The target was a bacterial protein of the glyoxalase/bleomycin resistance protein/dioxygenase superfamily. Its site took in the end of a helix, the loop and strand that follow, a neighbouring strand and a separate loop. The binder was a nanobody, numbered here sequentially rather than by an antibody scheme.

Target sequence: MKLYRIILPVTDIEKAVSFYSDILGIEGVRVSPGRHYFNLQGTILACYDPVADGDEIKTQWVFHENQYIYIATPNLDKIFEKIRKSNCLYVDDKISSMPWGERLFYVNDPFKNPICFVDETTIFTGD

Starting nanobody: QVQLVESGGGVVQAGGSLRLSCAASGSISKIARMAWYRQAPGNVRRLVAAIFVGDGFTNYEDSVRGRFTISRDNAENTVSLQMNSLKPEDTAIYYCNVVILINPYRNVEESWGQGTQVTVSS

Computed backbone of the complex, before any changes:
């Protein structure tokens, strides 16, 4: 079995696609009016805007405050510079080297989703 | 909770200047980003300029780059937007925004001002 898709709650699908297509360097695929998929080497980061899909929302459609998404990249420094110039809500002021060996930075996307970008050459999987 | 009070809006001729000001009060020690947004009639609210508290890095939307300057007064917890060479298309309600860090896990909250009208006549 594999983890194949993660829902990213958004409230403006076009704003989400503009942000993530630029940062990730891929166009993704619009699969419905309110759903857009970014394939990250077999795992789907799925932006989902229920209002754009005509889905009824009875509660707030918001980020999962305690669920973080970690994205490994060969282009950490380039992504950091792109994000600083983007409409993100917050980004760390520098790339950090963590005690467990990872190079990383944190960002909050325009919808408050917490994302961490990690240098793929430094990823730590518990070994 | 952070409270924001905007001032400095008004009516100005094209080519003129305005300076917007936003004073933050309340739980201000966790403010990480201060920003100005604007909303023209019939449009969504869009980012105009932002300043990050930690390193002072600034970001601008392309249409205002070189004309608008965001600045922050650390001692007063005030963010300002100097708007020069104003155009009729800059007409909008301008909103002050702050981003607050709320925990060590990098969660954020936003607070908004009530908005101040800027009208640029030709």
């Amino acid at each position: 079995m594999k983890l194949y898709r993660i829902i990213l709650p958004v409230t403006d699908i076009e704003k989400a696609v503009s942000f993530y297509s630029d940062i990730l360097g891929i166009e993704g695929v619009r699969v419905s009016p309110g759903r857009h998929y970014f394939n990250l080497q077999g795992t789907i980061l799925a932006c989902y805007d229920p209002v754009a899909d005509g889905d009824e929302i009875k509660t707030q459609w918001v980020f999962h405050e305690n669920q973080y998404i970690y994205i490994a990249t060969p282009n950490l420094d380039k992504i950091f510079e792109k994000i600083r110039k983007s409409n993100c809500l917050y980004v760390d002021d520098k790339i950090s080297s963590m005690p467990w060996g990872e190079r990383l930075f944190y960002v909050n996307d325009p919808f408050k989703n917490p994302i961490c970008f990690v240098d793929e050459t430094t990823i730590f999987t518990g070994d | 909770q952070v409270q924001l009070v905007e001032s400095g809006g008004g009516v100005v001729q094209a080519g003129g200047s305005l300076r917007l000001s936003c004073a933050a009060s309340g739980s201000i020690s966790k403010i990480a980003r201060m920003a100005w947004y604007r909303q023209a009639p019939g449009n969504v609210r869009r980012l105009v300029a932002a300043i990050f508290v930690g390193d002072g890095f600034t970001n601008y939307e392309d249409s205002v780059r070189g004309r608008f300057t965001i600045s922050r007064d650390n001692a007063e917890n005030t963010v300002s937007l100097q708007m020069n060479s104003l155009k009729p298309e800059d007409t909008a309600i301008y909103y002050c925004n702050v981003v607050i860090l709320i925990n060590p896990y990098r969660n954020v909250e936003e607070s908004w001002g009530q908005g101040t009208q800027v009208t640029v006549s030709s």

All structures were computed, and every statement about binding is a prediction drawn from a modelled interface, not a measurement.

## Step 1: L101→N

In the binder's CDR3, L101 lay against target Y90. It would seem from the prediction that L101→N left affinity lower. The variant could not be placed reliably, perhaps because a polar amide covers an aromatic ring less well than leucine.

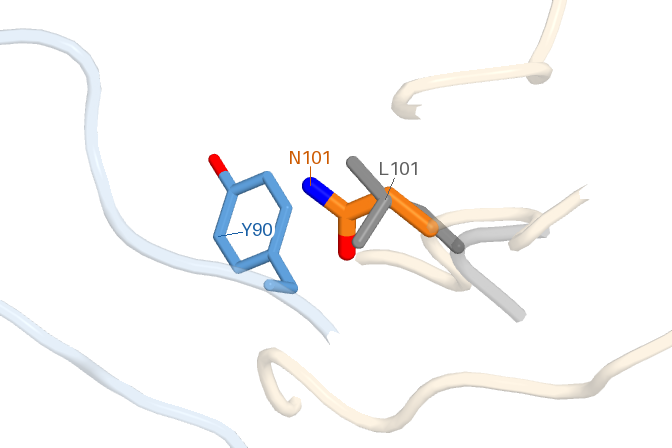
L101→N beside target Y90, with the old side chain gray, the new one orange and target residues blue. Dashes in these pictures mark polar contacts in a single prediction; the text counts only contacts that most of the models share.

## Step 2: R106→Q

Binder R106, in CDR3, formed a salt bridge with target D92, rested on target Y106 and hydrogen-bonded through its backbone to target N108. Predicted binding after R106→Q was much weaker. No dependable complex emerged. Glutamine probably lacked the reach and charge to serve both the ring and the acid.

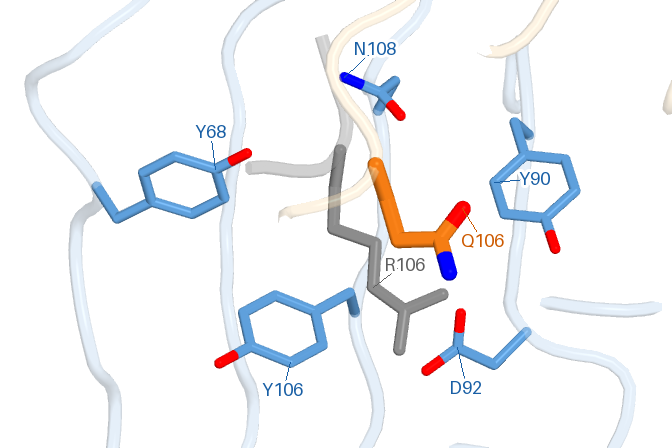
R106→Q with target D92, Y106 and N108.

## Step 3: V108→P

Binder V108, also in CDR3, touched target N108 and K112. Carrying V108→P, the binder was predicted to be severely impaired relative to the best design so far. Its placement was uncertain. Proline restricts the backbone and removes an amide hydrogen, which may have distorted this closely engaged stretch.

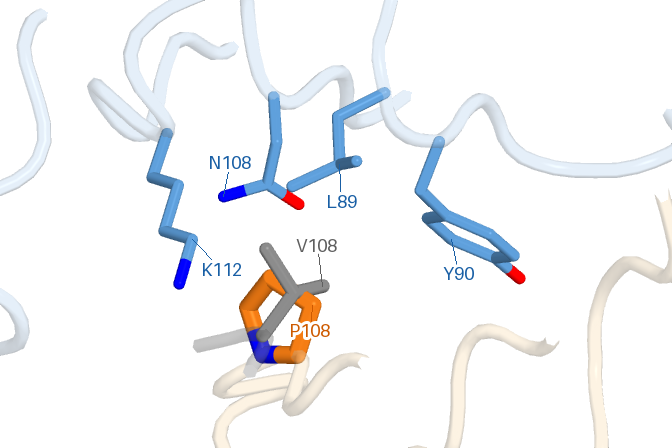
V108→P with target N108 and K112.

## Step 4: F52→W + G54→P

In the binder's CDR2, F52 contacted target Y90 and V91, while G54 had no lasting contact. With F52→W + G54→P, the result was a far looser predicted binder, without a trustworthy position on the target. The larger ring may have crowded the site, or proline may have strained the turn; the two effects could not be separated.

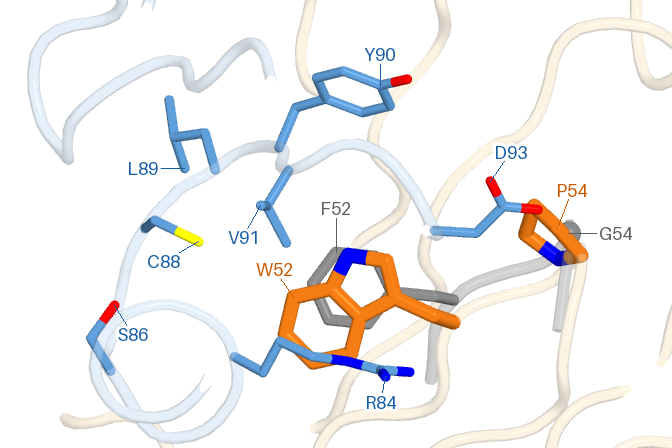
F52→W + G54→P near target Y90, V91 and D93.

## Step 5: R106→S

This edit put serine in place of the binder arginine that engaged target D92, Y106 and N108. The computed verdict on R106→S was worsened binding, again with no reliable complex. Serine, like glutamine, is neutral and shorter than arginine, suggesting that polarity alone was insufficient. The contacts did not explain why serine cost less.

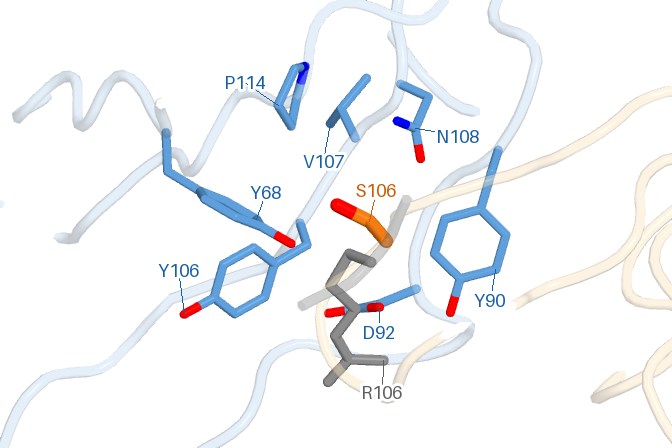
R106→S with target D92, Y106 and N108.

## Step 6: F57→D + R106→V

Binder F57, in CDR2, leaned on target R84, and binder R106 bridged to target D92. In the model, F57→D + R106→V appeared to leave affinity far lower, and the binding geometry was unresolved. Losing the arginine could have sufficed, so aspartate at 57 could not be judged separately.

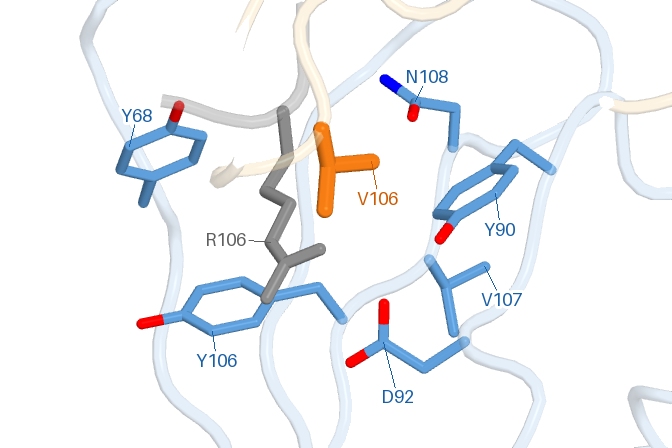
The R106→V edit with target D92, Y106 and N108.

## Step 7: V99→L + N107→L

In the binder's CDR3, V99 touched target L89, while N107 lay against target F63 and E65 and hydrogen-bonded to the E65 backbone. Binding after V99→L + N107→L was expected to be much weaker. No convincing arrangement was found. Leucine cannot make asparagine's side-chain hydrogen bond, but extra bulk at 99 might also have mattered.

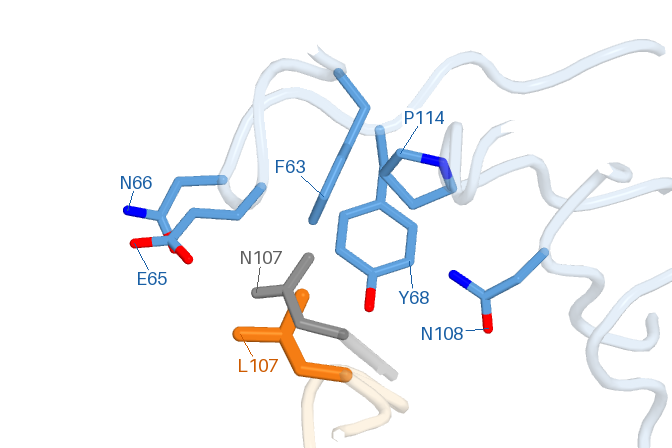
The N107→L edit with target F63 and E65.

## Step 8: R106→M + N107→L

These edits replaced the binder's polar partners for target D92 and E65 with hydrophobic residues. Carrying R106→M + N107→L, the binder was greatly impaired in predicted binding and could not be positioned with confidence. Methionine kept much of arginine's length, but the pair gave up a charge and an amide, and either loss could have been responsible.

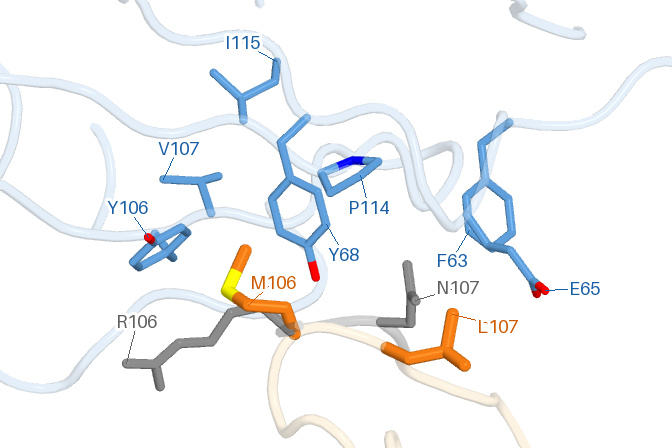
R106→M + N107→L with target F63, E65 and Y106.

## Step 9: N59→D

Binder N59, in CDR2, hydrogen-bonded to the backbone of target K85 and S86 and touched K85. N59→D gave a far looser predicted binder than the best design so far, with no well-defined complex. Helix ends expose carbonyl oxygens. Asparagine can donate hydrogen bonds to them, whereas the similarly shaped aspartate would probably be repelled, despite the basic residues nearby.

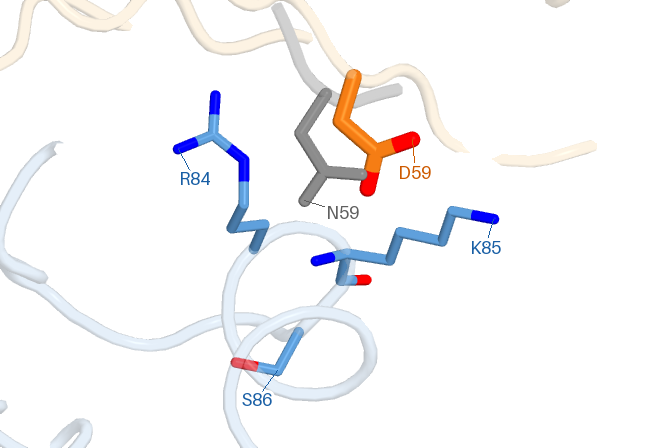
N59→D with target R84, K85 and S86.

## Step 10: F57→H

Binder F57 offered target R84 only a surface to rest on. The computed verdict on F57→H was improved binding, and this became the best design so far.

H57 kept that contact and added a hydrogen bond to the R84 backbone. Binder N59 switched a backbone bond from target K85 to R84, and binder F52 traded target V91 for C88. Histidine probably suited the helix end by combining a flat ring with a hydrogen-bond donor.

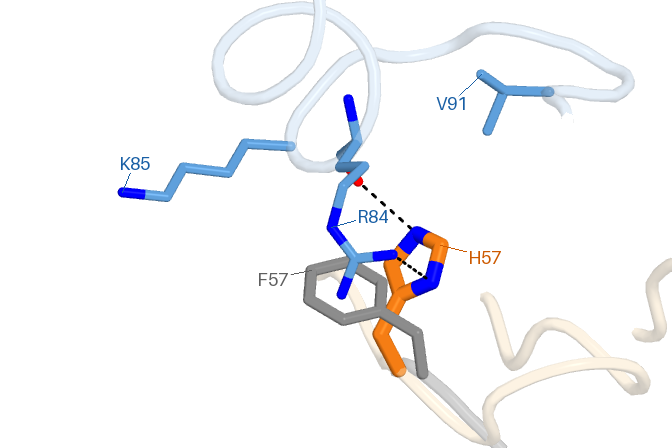
F57→H with target R84 and K85.

## Step 11: R33→L

In the binder's CDR1, R33 hydrogen-bonded to the backbone of target C88 and lay along L89. R33→L seemed to leave predicted affinity far lower, and the variant had no reliable placement. Leucine could supply hydrophobic contact but no side-chain hydrogen bond, the likely deficiency.

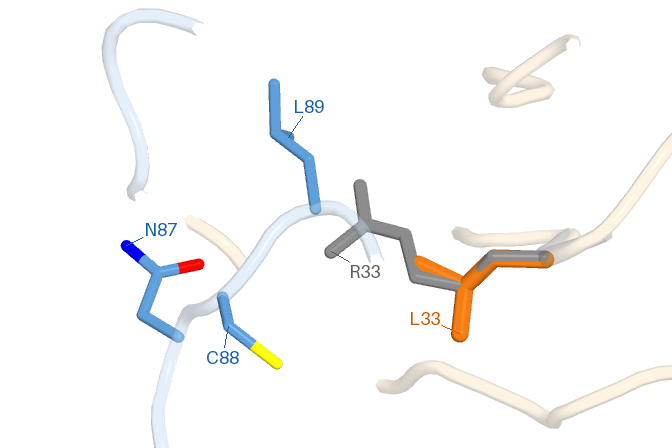
R33→L laid onto the earlier design's pose, with target N87, C88 and L89.

## Step 12: G54→A

Binder G54 only grazed target D93. Predicted binding after G54→A was about the same, and the edit was not kept. The new methyl group met D93, and binder D55 no longer sat close to that like charge, but neither change brought an evident net benefit.

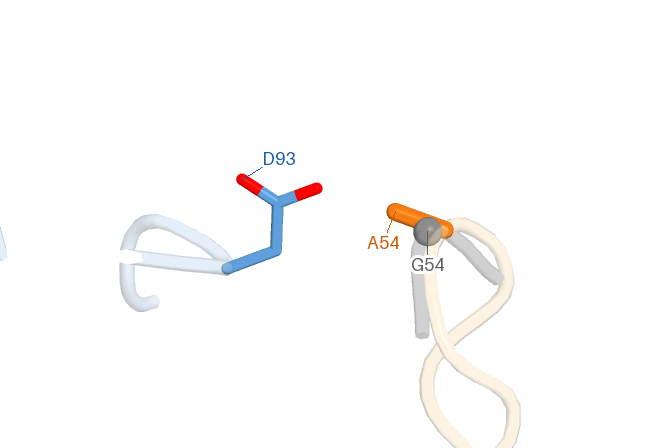
G54→A beside target D93.

## Step 13: Y105→N

Binder Y105, in CDR3, rested against target Y68 and hydrogen-bonded to it through its own backbone. Carrying Y105→N, the binder was improved in predicted binding and became the best design so far. The backbone bond survived while the ring contact disappeared. The ring was apparently dispensable, though the contacts did not explain the gain.

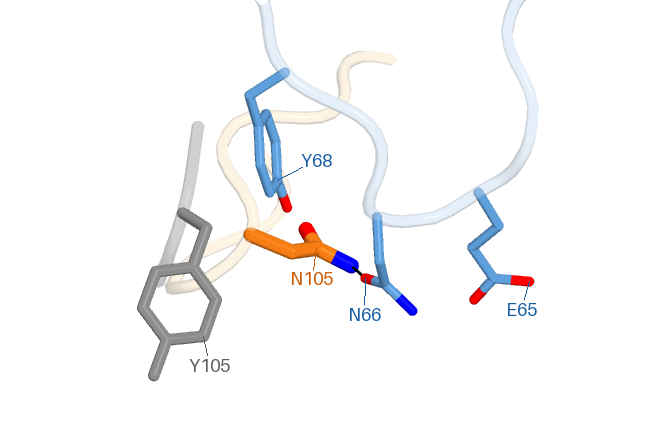
Y105→N with target E65, N66 and Y68.

## Step 14: F52→Y + P104→R

Binder F52 now touched target C88 and Y90, while P104, in CDR3, had no persistent contact. F52→Y + P104→R produced a tighter predicted binder, and both edits were carried forward.

Y52 kept the C88 contact, gave up Y90 and hydrogen-bonded to the backbone of target S86 and C88. Binder R33 gained a hydrogen bond to target N87, while R104 found no steady partner. The new hydroxyl offered a plausible explanation, but neither edit was tested alone, and removing proline might have helped CDR3.

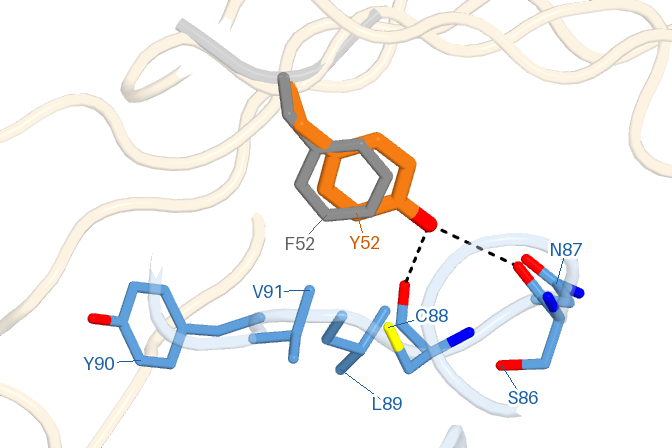
The F52→Y edit with target S86, C88 and Y90.

## Step 15: E110→G

Binder E110, in CDR3, lay against target L89 and K112. The computed verdict on E110→G was worsened binding, so glutamate stayed. Glycine lost L89 and only brushed K112. Binder R106 gained a hydrogen bond to target Y90, which apparently did not offset the lost surface or added flexibility.

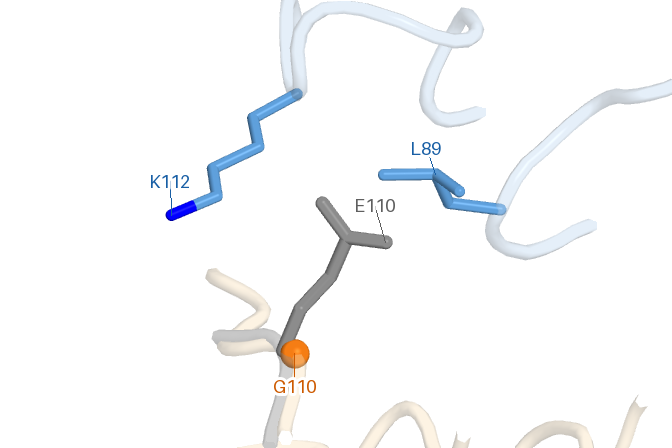
E110→G with target L89 and K112.

## What the predictions favored

The best design overall came from step 14 and carried F52→Y + F57→H + P104→R + Y105→N. It was predicted to bind far better than the start, with moderate confidence in its interface.

Final nanobody: QVQLVESGGGVVQAGGSLRLSCAASGSISKIARMAWYRQAPGNVRRLVAAIYVGDGHTNYEDSVRGRFTISRDNAENTVSLQMNSLKPEDTAIYYCNVVILINRNRNVEESWGQGTQVTVSS

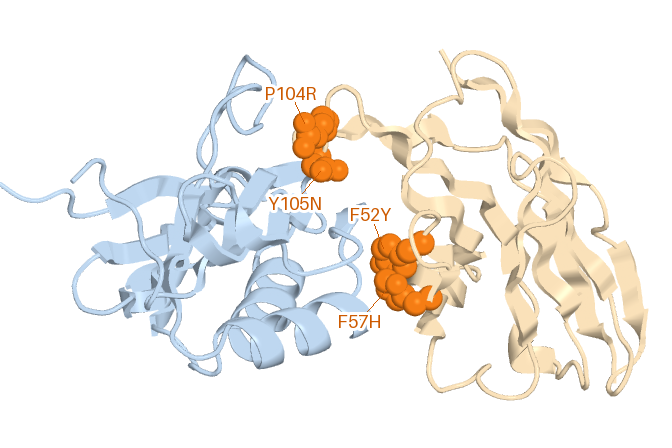
The final complex, with the target pale blue, the binder pale orange and side chains that differ from the start as orange spheres.

The predictions favored hydrogen-bond donors facing the target backbone from R84 to C88: binder R33, H57, N59 and, with its contribution unisolated, Y52. Around target L89, Y90 and K112, they favored keeping the side-chain contact supplied by binder L101, V108 and E110. Arginine remained the preferred residue at binder 106, against target Y106, although its salt bridge to D92 was absent from the final model. Binder 105 did better with asparagine than tyrosine, and 54 tolerated alanine.

The predictions argued against leucine at binder 33, aspartate at 59, asparagine at 101, shorter neutral residues at 106, proline at 108 and glycine at 110. Tryptophan at 52, proline at 54, aspartate at 57 and leucine at 99 or 107 were disfavored only in combinations, leaving their individual effects open.